Designing a minibinder against the YlxP-like protein from Bacillota

Target, the YlxP-like protein (possibly one domain of it): MVVGTLIVKLSLGDIFSLKDKRQIVKSVIERTKNRFNVSIAEVDQQDVKRCAVIGIACVSNSSQFVDRQLDLVLDFLEADGRFAIEEICKEIL

Starting binder: GLRRRFLALRARYRATGRPDPEIEALLERIEEIFERAAAAGGPPDAEDRQEIYRHMQRVYELLRAQ

Predicted structure:
């Protein structure tokens, strides 16, 4: 059993309210779950409007599959346009 | 892709205007990995990609700890 994890810090800048940030995070989570078979949640800094910390996990029998899946999730997040990815922590356990 | 993420991180470091030998060594290590993969005829394999992400994570930490 292979498990991969991804923690990303998203930067939203100063132009969004906390309400707007939470709606963006909810949208990111739902869109990601609709496209990829992964577990995903906001895992830190829930009350900070200018950033979000998202955790993602993927399970498979193939480390190559997990590696590619998590990079596709990163590509999907980068294409969003509402935020920049500020930090990435990717691990294959 | 991963190369674009690396280039963005390098640009972010350079924009600080604050030389840091540890960051420079990590960025150079990442460049070496990309160069070796290109010489072998393709993009970095899974092990090389994991090493790149570990080095990038260390660069994020050093930029933050400023």
């Amino acid at each position: 059993m292979v498990v991969g994890t991804l923690i990303v810090k998203l930067s939203l800048g100063d132009i969004f309210s906390l309400k707007d940030k939470r709606q963006i995070v909810k949208s990111v989570i739902e869109r990601t779950k609709n496209r990829f078979n992964v577990s995903i949640a906001e895992v830190d800094q829930q009350d900070v409007k200018r950033c979000a910390v998202i955790g993602i996990a993927c399970v498979s029998n193939s480390s190559q599959f997990v590696d590619r899946q998590l990079d596709l999730v990163l590509d999907f997040l980068e294409a969003d346009g509402r935020f920049a990815i500020e930090e990435i922590c990717k691990e294959i356990l | 892709g991963l190369r674009r993420r690396f280039l963005a991180l390098r640009a972010r470091y350079r924009a600080t205007g604050r030389p840091d030998p540890e960051i420079e060594a990590l960025l150079e290590r990442i460049e070496e990995i990309f160069e070796r993969a290109a010489a072998a005829g393709g993009p970095p394999d899974a092990e090389d990609r994991q090493e790149i992400y570990r080095h990038m994570q260390r660069v994020y930490e050093l930029l933050r700890a400023q």

The structures and binding changes described here are computed predictions, not experimental observations.

1. Q: In the starting design, our first reference, Q57 on binder helix 3 rests against C89 on a target strand. Should I worry that Q57F might wreck binding?

A: Yes, binding is predicted to worsen greatly. The variant cannot be placed on the target with confidence, so there are no reliable contacts to explain the loss or to show whether the ring itself is a poor fit beside target C89. The starting design remains the reference.

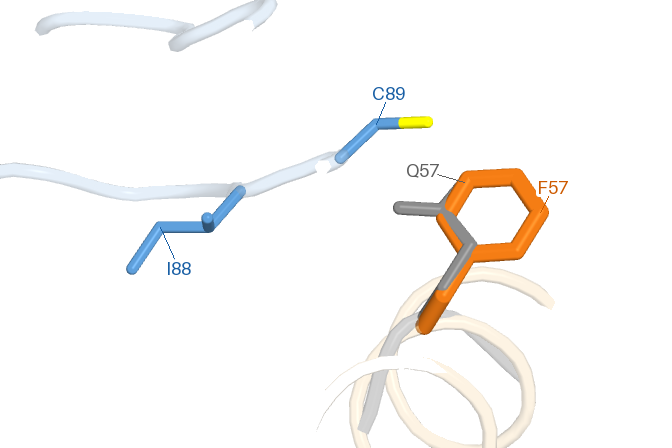
Q57F is overlaid on the reference pose near target I88 and C89, with the old side chain in gray, the new one in orange and target residues in blue. Throughout, dashed lines are the polar contacts of just the one model drawn; some don't hold up in repeat predictions, and the text doesn't count them.

2. Q: R5 on binder helix 1 forms salt bridges with target D75 and E78 and lies against L74, E78 and I88. Can you tell me whether binding gets worse or better with R5L?

A: Worse, according to the prediction. Leucine keeps that packing and also reaches target I85, but it cannot form salt bridges. Elsewhere, the backbone of binder G1 gains a hydrogen bond to target E78, and binder Q50 leaves target I92. Nonpolar contact probably cannot make up for lost charge pairing with this acidic target helix. The reference keeps R5.

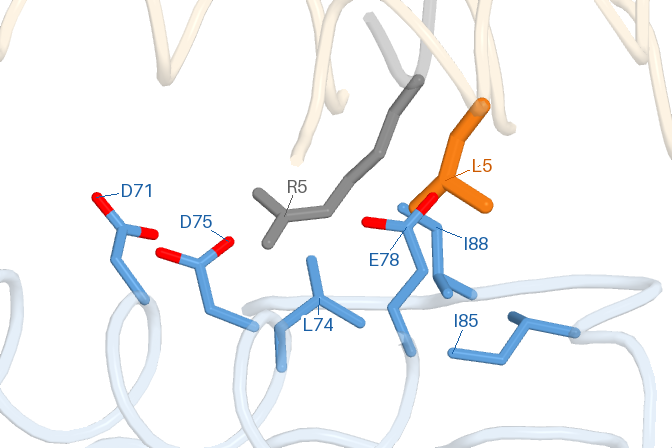
R5L is shown with target D71, L74, D75, E78, I85 and I88.

3. Q: A46, at the start of binder helix 3, only grazes target D67. What does A46F do to binding?

A: It is predicted to enhance binding. The phenylalanine ring settles against target S63, Q64 and D67 on a helix and I92 on a strand. Binder Q50 trades its contact with target I92 for a hydrogen bond to D67, and binder R5 gains a salt bridge to target D71. The ring probably fills space between helix and strand that alanine leaves open. This variant becomes the reference.

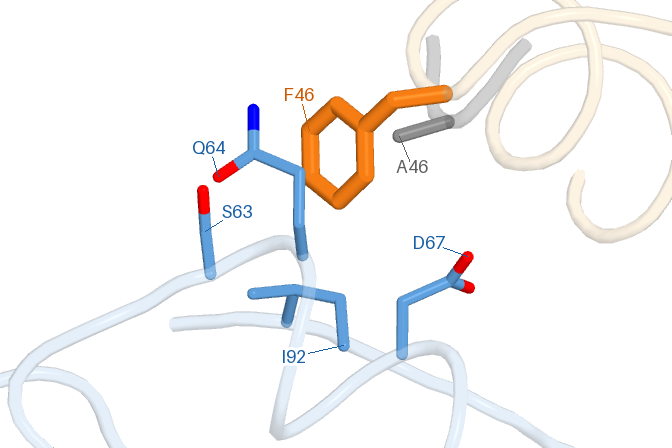
A46F is shown with target S63, Q64, D67 and I92.

4. Q: R12 on binder helix 1 hydrogen-bonds to the backbone of target E86. On helix 3, binder Y53 hydrogen-bonds to target D71 and contacts L74, I88 and K90, while binder Q57 meets target C89. Is R12P/Y53D/Q57H harmful or helpful?

A: Very harmful, the prediction suggests, and no dependable bound arrangement emerges. Proline may distort helix 1, and aspartate exchanges a broad aromatic surface for a negative charge near target D71. Either could matter, but the three replacements cannot be judged separately. None is kept.

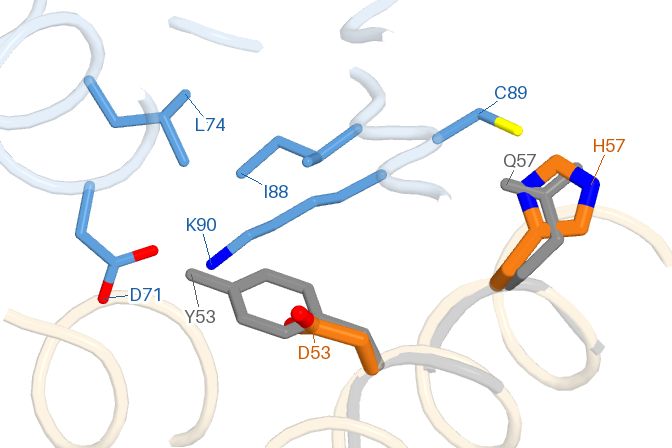
Y53D and Q57H are overlaid on the reference pose with target D71, L74, I88, C89 and K90.

5. Q: Binder R5 now forms salt bridges with target D71, D75 and E78, hydrogen-bonds to the D71 backbone, and lies against L74, E78 and I88. Is there reason to fear that R5K spoils binding?

A: Yes, predicted binding falls sharply, and the binder's position becomes uncertain. Lysine preserves the positive charge, so charge alone seems insufficient. Arginine's flat guanidinium group can donate hydrogen bonds to several partners across a wider span, which probably suits this cluster of acids. The reference is unchanged.

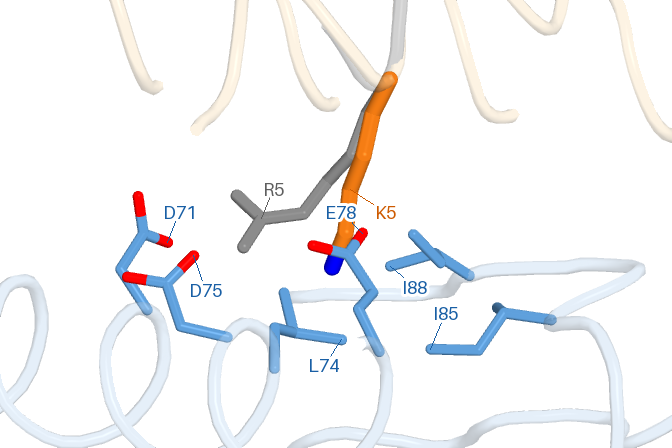
R5K is overlaid on the reference pose with target D71, L74, D75, E78, I85 and I88.

6. Q: R49 on binder helix 3 forms salt bridges with target D67 and D71, while sitting near the positive charge of target K90. Does binding get worse or better with R49E?

A: Much worse, by prediction, with no trustworthy placement of the binder. Glutamate might seem a good partner for target K90, but it would also face two aspartates. Losing both salt bridges likely outweighs any benefit, and repulsion may add to the cost. R49 stays.

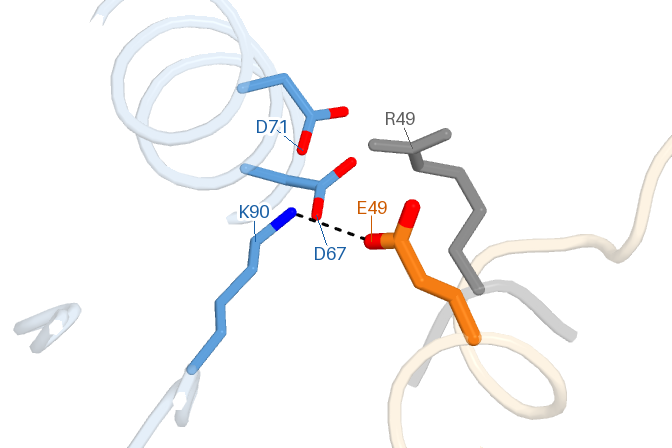
R49E is shown with target D67, D71 and K90.

7. Q: Binder F46 lies against target S63, Q64, D67 and I92. Can you explain what F46S does to binding?

A: It severely impairs modelled binding. Serine only brushes target D67, much as alanine does in the starting design. Binder Q50 gives up its hydrogen bond to target D67 and returns to I92, and binder R5 loses its salt bridge to target D71. A small polar side chain apparently cannot span the surface that the ring covers. The reference keeps F46.

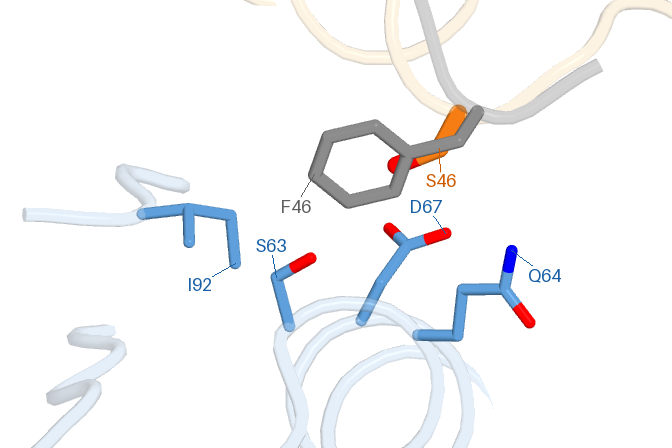
F46S is shown with target S63, Q64, D67 and I92.

8. Q: Binder R49 pairs with target D67 and D71, close to target K90. Is R49Q harmful or helpful?

A: Strongly harmful in the prediction, which finds no convincing way to seat the binder. Glutamine is polar but neutral, so a large loss occurs even without the charge reversal of R49E. Together the two variants suggest that the salt bridges themselves are needed. The reference stands.

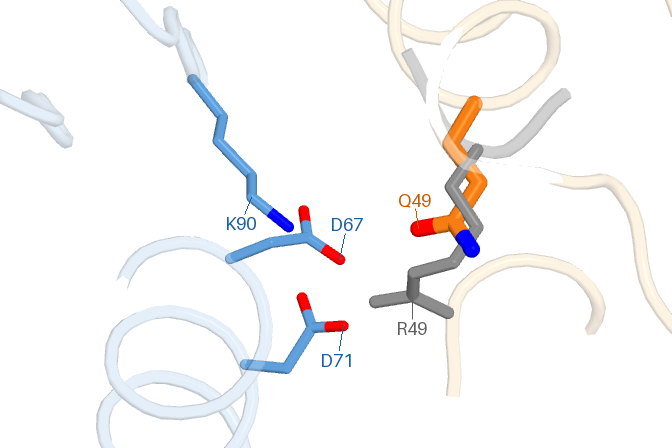
R49Q is shown with target D67, D71 and K90.

9. Q: L2 on binder helix 1 makes no lasting contact with the target. Should I be worried that L2I might ruin binding?

A: No, it is expected to leave binding about the same. Isoleucine makes only glancing contact with target D71. This position seems peripheral, so exchanging two nonpolar side chains of equal size probably matters little. The replacement is not carried forward.

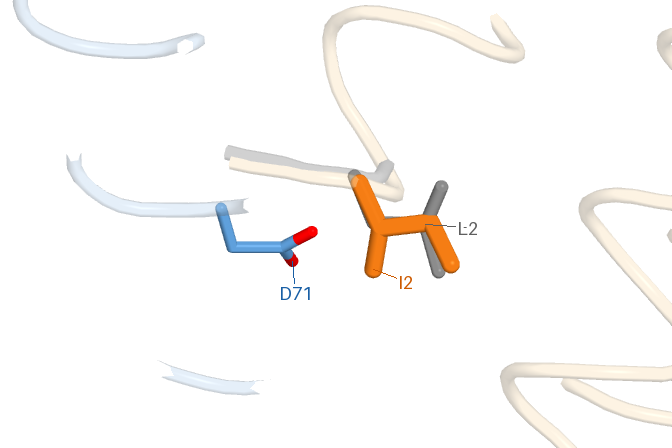
L2I is shown with target D71.

10. Q: On binder helix 1, R4 forms a salt bridge with target E78, and binder R5 engages target D71, L74, D75, E78 and I88. On helix 3, binder Q50 hydrogen-bonds to target D67. Could you tell me whether R4E/R5M/Q50H makes binding worse or better?

A: Far worse, as computed, and the complex is too uncertain to read contacts from. Removing two positive charges and adding a negative one beside an acidic target helix is a plausible cause. That agrees with the single replacements of binder R5, though the share of each change here is unknown. All three are dropped.

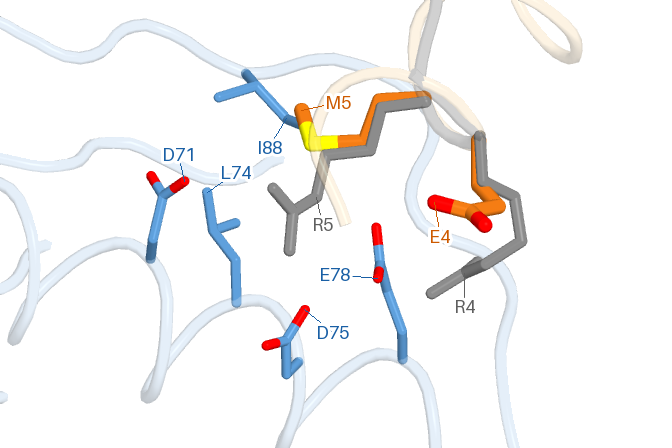
R5M and R4E are overlaid on the reference pose with target D71, L74, D75, E78 and I88.

11. Q: Binder R5 pairs with target D71, D75 and E78, binder F46 covers target S63, Q64, D67 and I92, and binder Q57 touches target C89. What effect does R5T/F46N/Q57F have on binding?

A: It is predicted to impair binding greatly, leaving no well-defined complex. Threonine is short and uncharged, and asparagine lacks the broad face of a phenyl ring, so two important sets of contacts may vanish together. The effect of Q57F cannot be separated from theirs. The reference does not change.

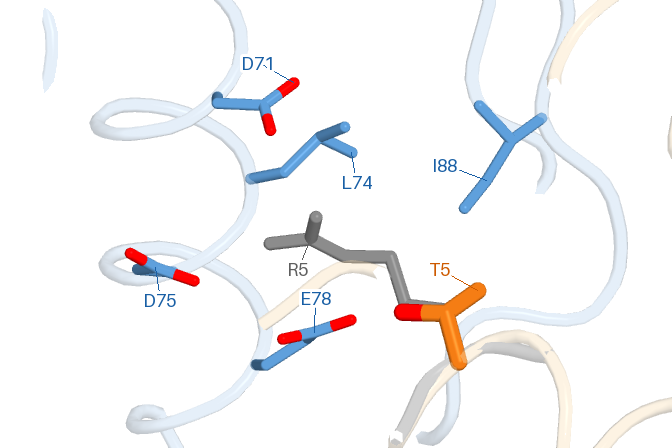
R5T is overlaid on the reference pose with target D71, L74, D75, E78 and I88.

12. Q: Along binder helix 3, F46 covers target S63, Q64, D67 and I92, binder R49 pairs with target D67 and D71, and binder Y60 rests on target E87 and I88. Is F46A/R49E/Y60R harmful or helpful?

A: Highly harmful to predicted binding, and the binder has no reliable position on the target. R49E already causes a large computed loss alone, and F46A undoes an earlier gain. Those two could account for the result, which therefore says little about Y60R. None of the three is adopted.

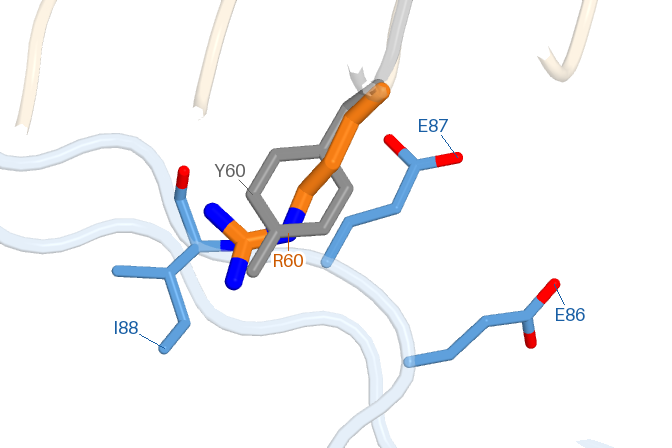
Y60R is overlaid on the reference pose with target E86, E87 and I88.

13. Q: The ring of binder F46 reaches from target S63, Q64 and D67 across to I92. Should I worry about what F46P does to binding?

A: Yes, binding is expected to become much weaker. Proline just skims target Q64, and binder Q50 regains contact with target I92. Proline is often tolerated at the start of a helix, so the missing ring is a likelier cause than a broken helix, in keeping with alanine and serine here. F46 stays in the reference.

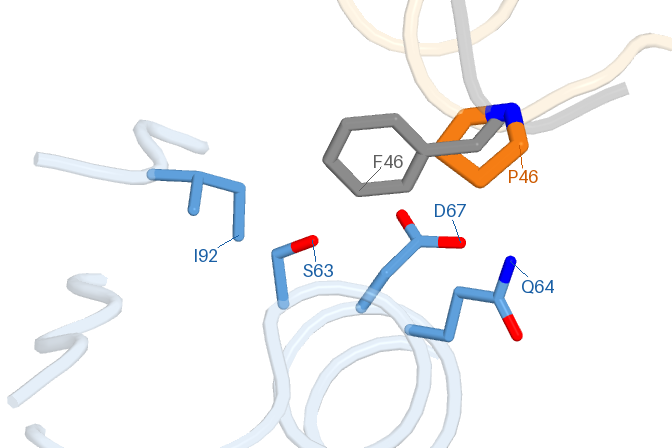
F46P is shown with target S63, Q64, D67 and I92.

14. Q: R4 on binder helix 1 makes a salt bridge with target E78. Would binding get worse or better with R4M?

A: Most likely neither, as predicted binding is about the same. Methionine finds no consistent target contact, and binder R5 loses its salt bridge to target D71. Both bridges appear dispensable here, perhaps because R5 still pairs with target D75 and E78. The reference retains R4.

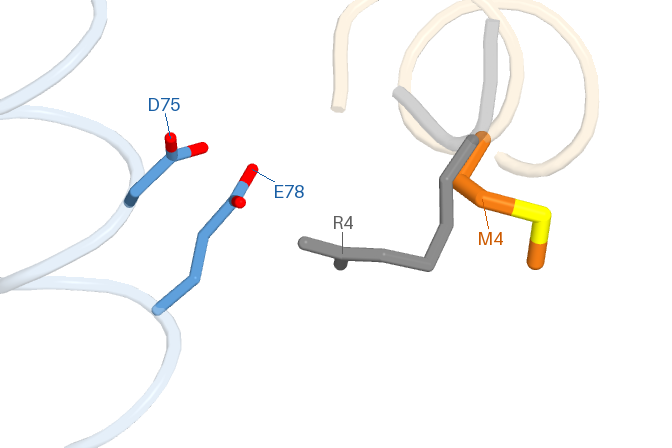
R4M is shown with target D75 and E78.

15. Q: Binder R5 bridges to target D71, D75 and E78, and binder F46 sits against target S63, Q64, D67 and I92. Near the end of helix 3, binder R64 forms a salt bridge with target E87. What does R5G/F46Y/R64Y do to binding?

A: It greatly weakens computed binding, and no credible bound structure results. Glycine removes the whole side chain at position 5 and may loosen helix 1, while tyrosine at 64 cannot keep a salt bridge. With these changes made together, we cannot tell whether tyrosine would serve at 46. The variant is set aside.

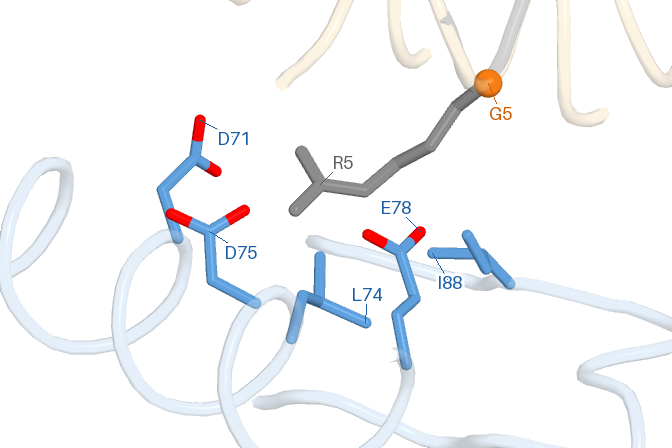
R5G is overlaid on the reference pose with target D71, L74, D75, E78 and I88.

16. Q: Binder A8 on helix 1 and V59 on helix 3 have no persistent target contacts, while binder Q57 rests against target C89. Is A8K/Q57F/V59I harmful or helpful?

A: Helpful, the prediction indicates. Binder F57 lies against target C89, neither K8 nor I59 of the binder makes lasting contact, and binder F46 no longer packs against target Q64. These contacts do not readily explain the gain. Lysine may complement the target's overall negative charge, isoleucine may adjust the binder's own packing, and the ring may suit the fairly nonpolar cysteine, but no single replacement can be credited. Q57F alone gives a large predicted loss in the starting design, so its effect seems to depend on the rest of the sequence, which here also includes F46. This variant becomes the reference.

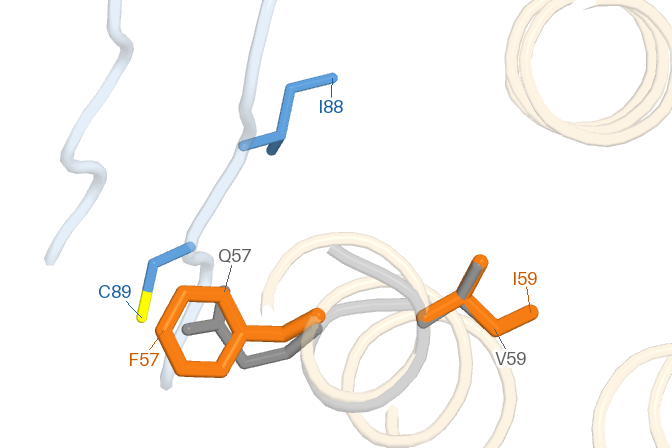
Q57F and V59I are shown with target I88 and C89.

The best design overall is variant 16, which carries A8K/A46F/Q57F/V59I and is predicted to bind far better than the starting design, with a confidently modelled interface.

Final binder: GLRRRFLKLRARYRATGRPDPEIEALLERIEEIFERAAAAGGPPDFEDRQEIYRHMFRIYELLRAQ

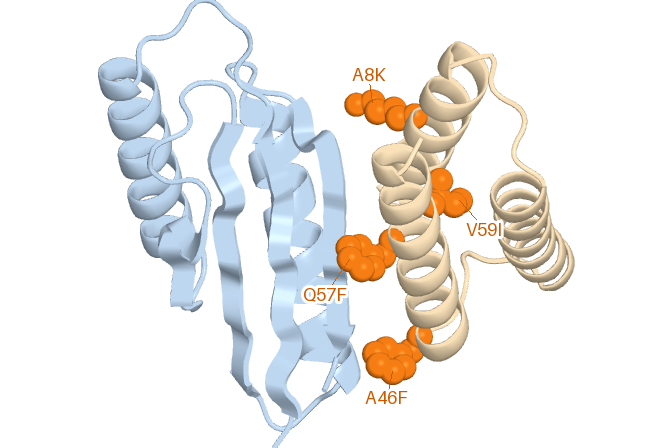
The final complex is shown with the target in pale blue, the binder in pale orange and the side chains that differ from the start as orange spheres.

The predictions favor a binder that meets this target's acidic helix with arginines. Binder R5 pairs with target D71, D75 and E78, and binder R49 with target D67 and D71. Neither lysine nor leucine substitutes at position 5, and neither glutamine nor glutamate at 49. At position 46 they favor a large aromatic side chain, with phenylalanine reaching from target S63 and D67 to I92.

The rest of the modelled interface runs mostly along the target's strand residues. Binder Y53 covers target L74, I88 and K90 and hydrogen-bonds to D71, binder Y60 covers target E87 and I88, and binder R12 and R64 reach the target's E86 backbone and E87, respectively. Keeping these tyrosines and arginines is prudent, though none is tested alone. Binder F57 is favored only in the company of K8, F46 and I59, while binder positions 2 and 4 tolerate isoleucine and methionine, respectively. Above all, the predictions argue against losing arginine at 5 or 49, facing the acidic helix with more acids, and shrinking position 46 to alanine, serine or proline.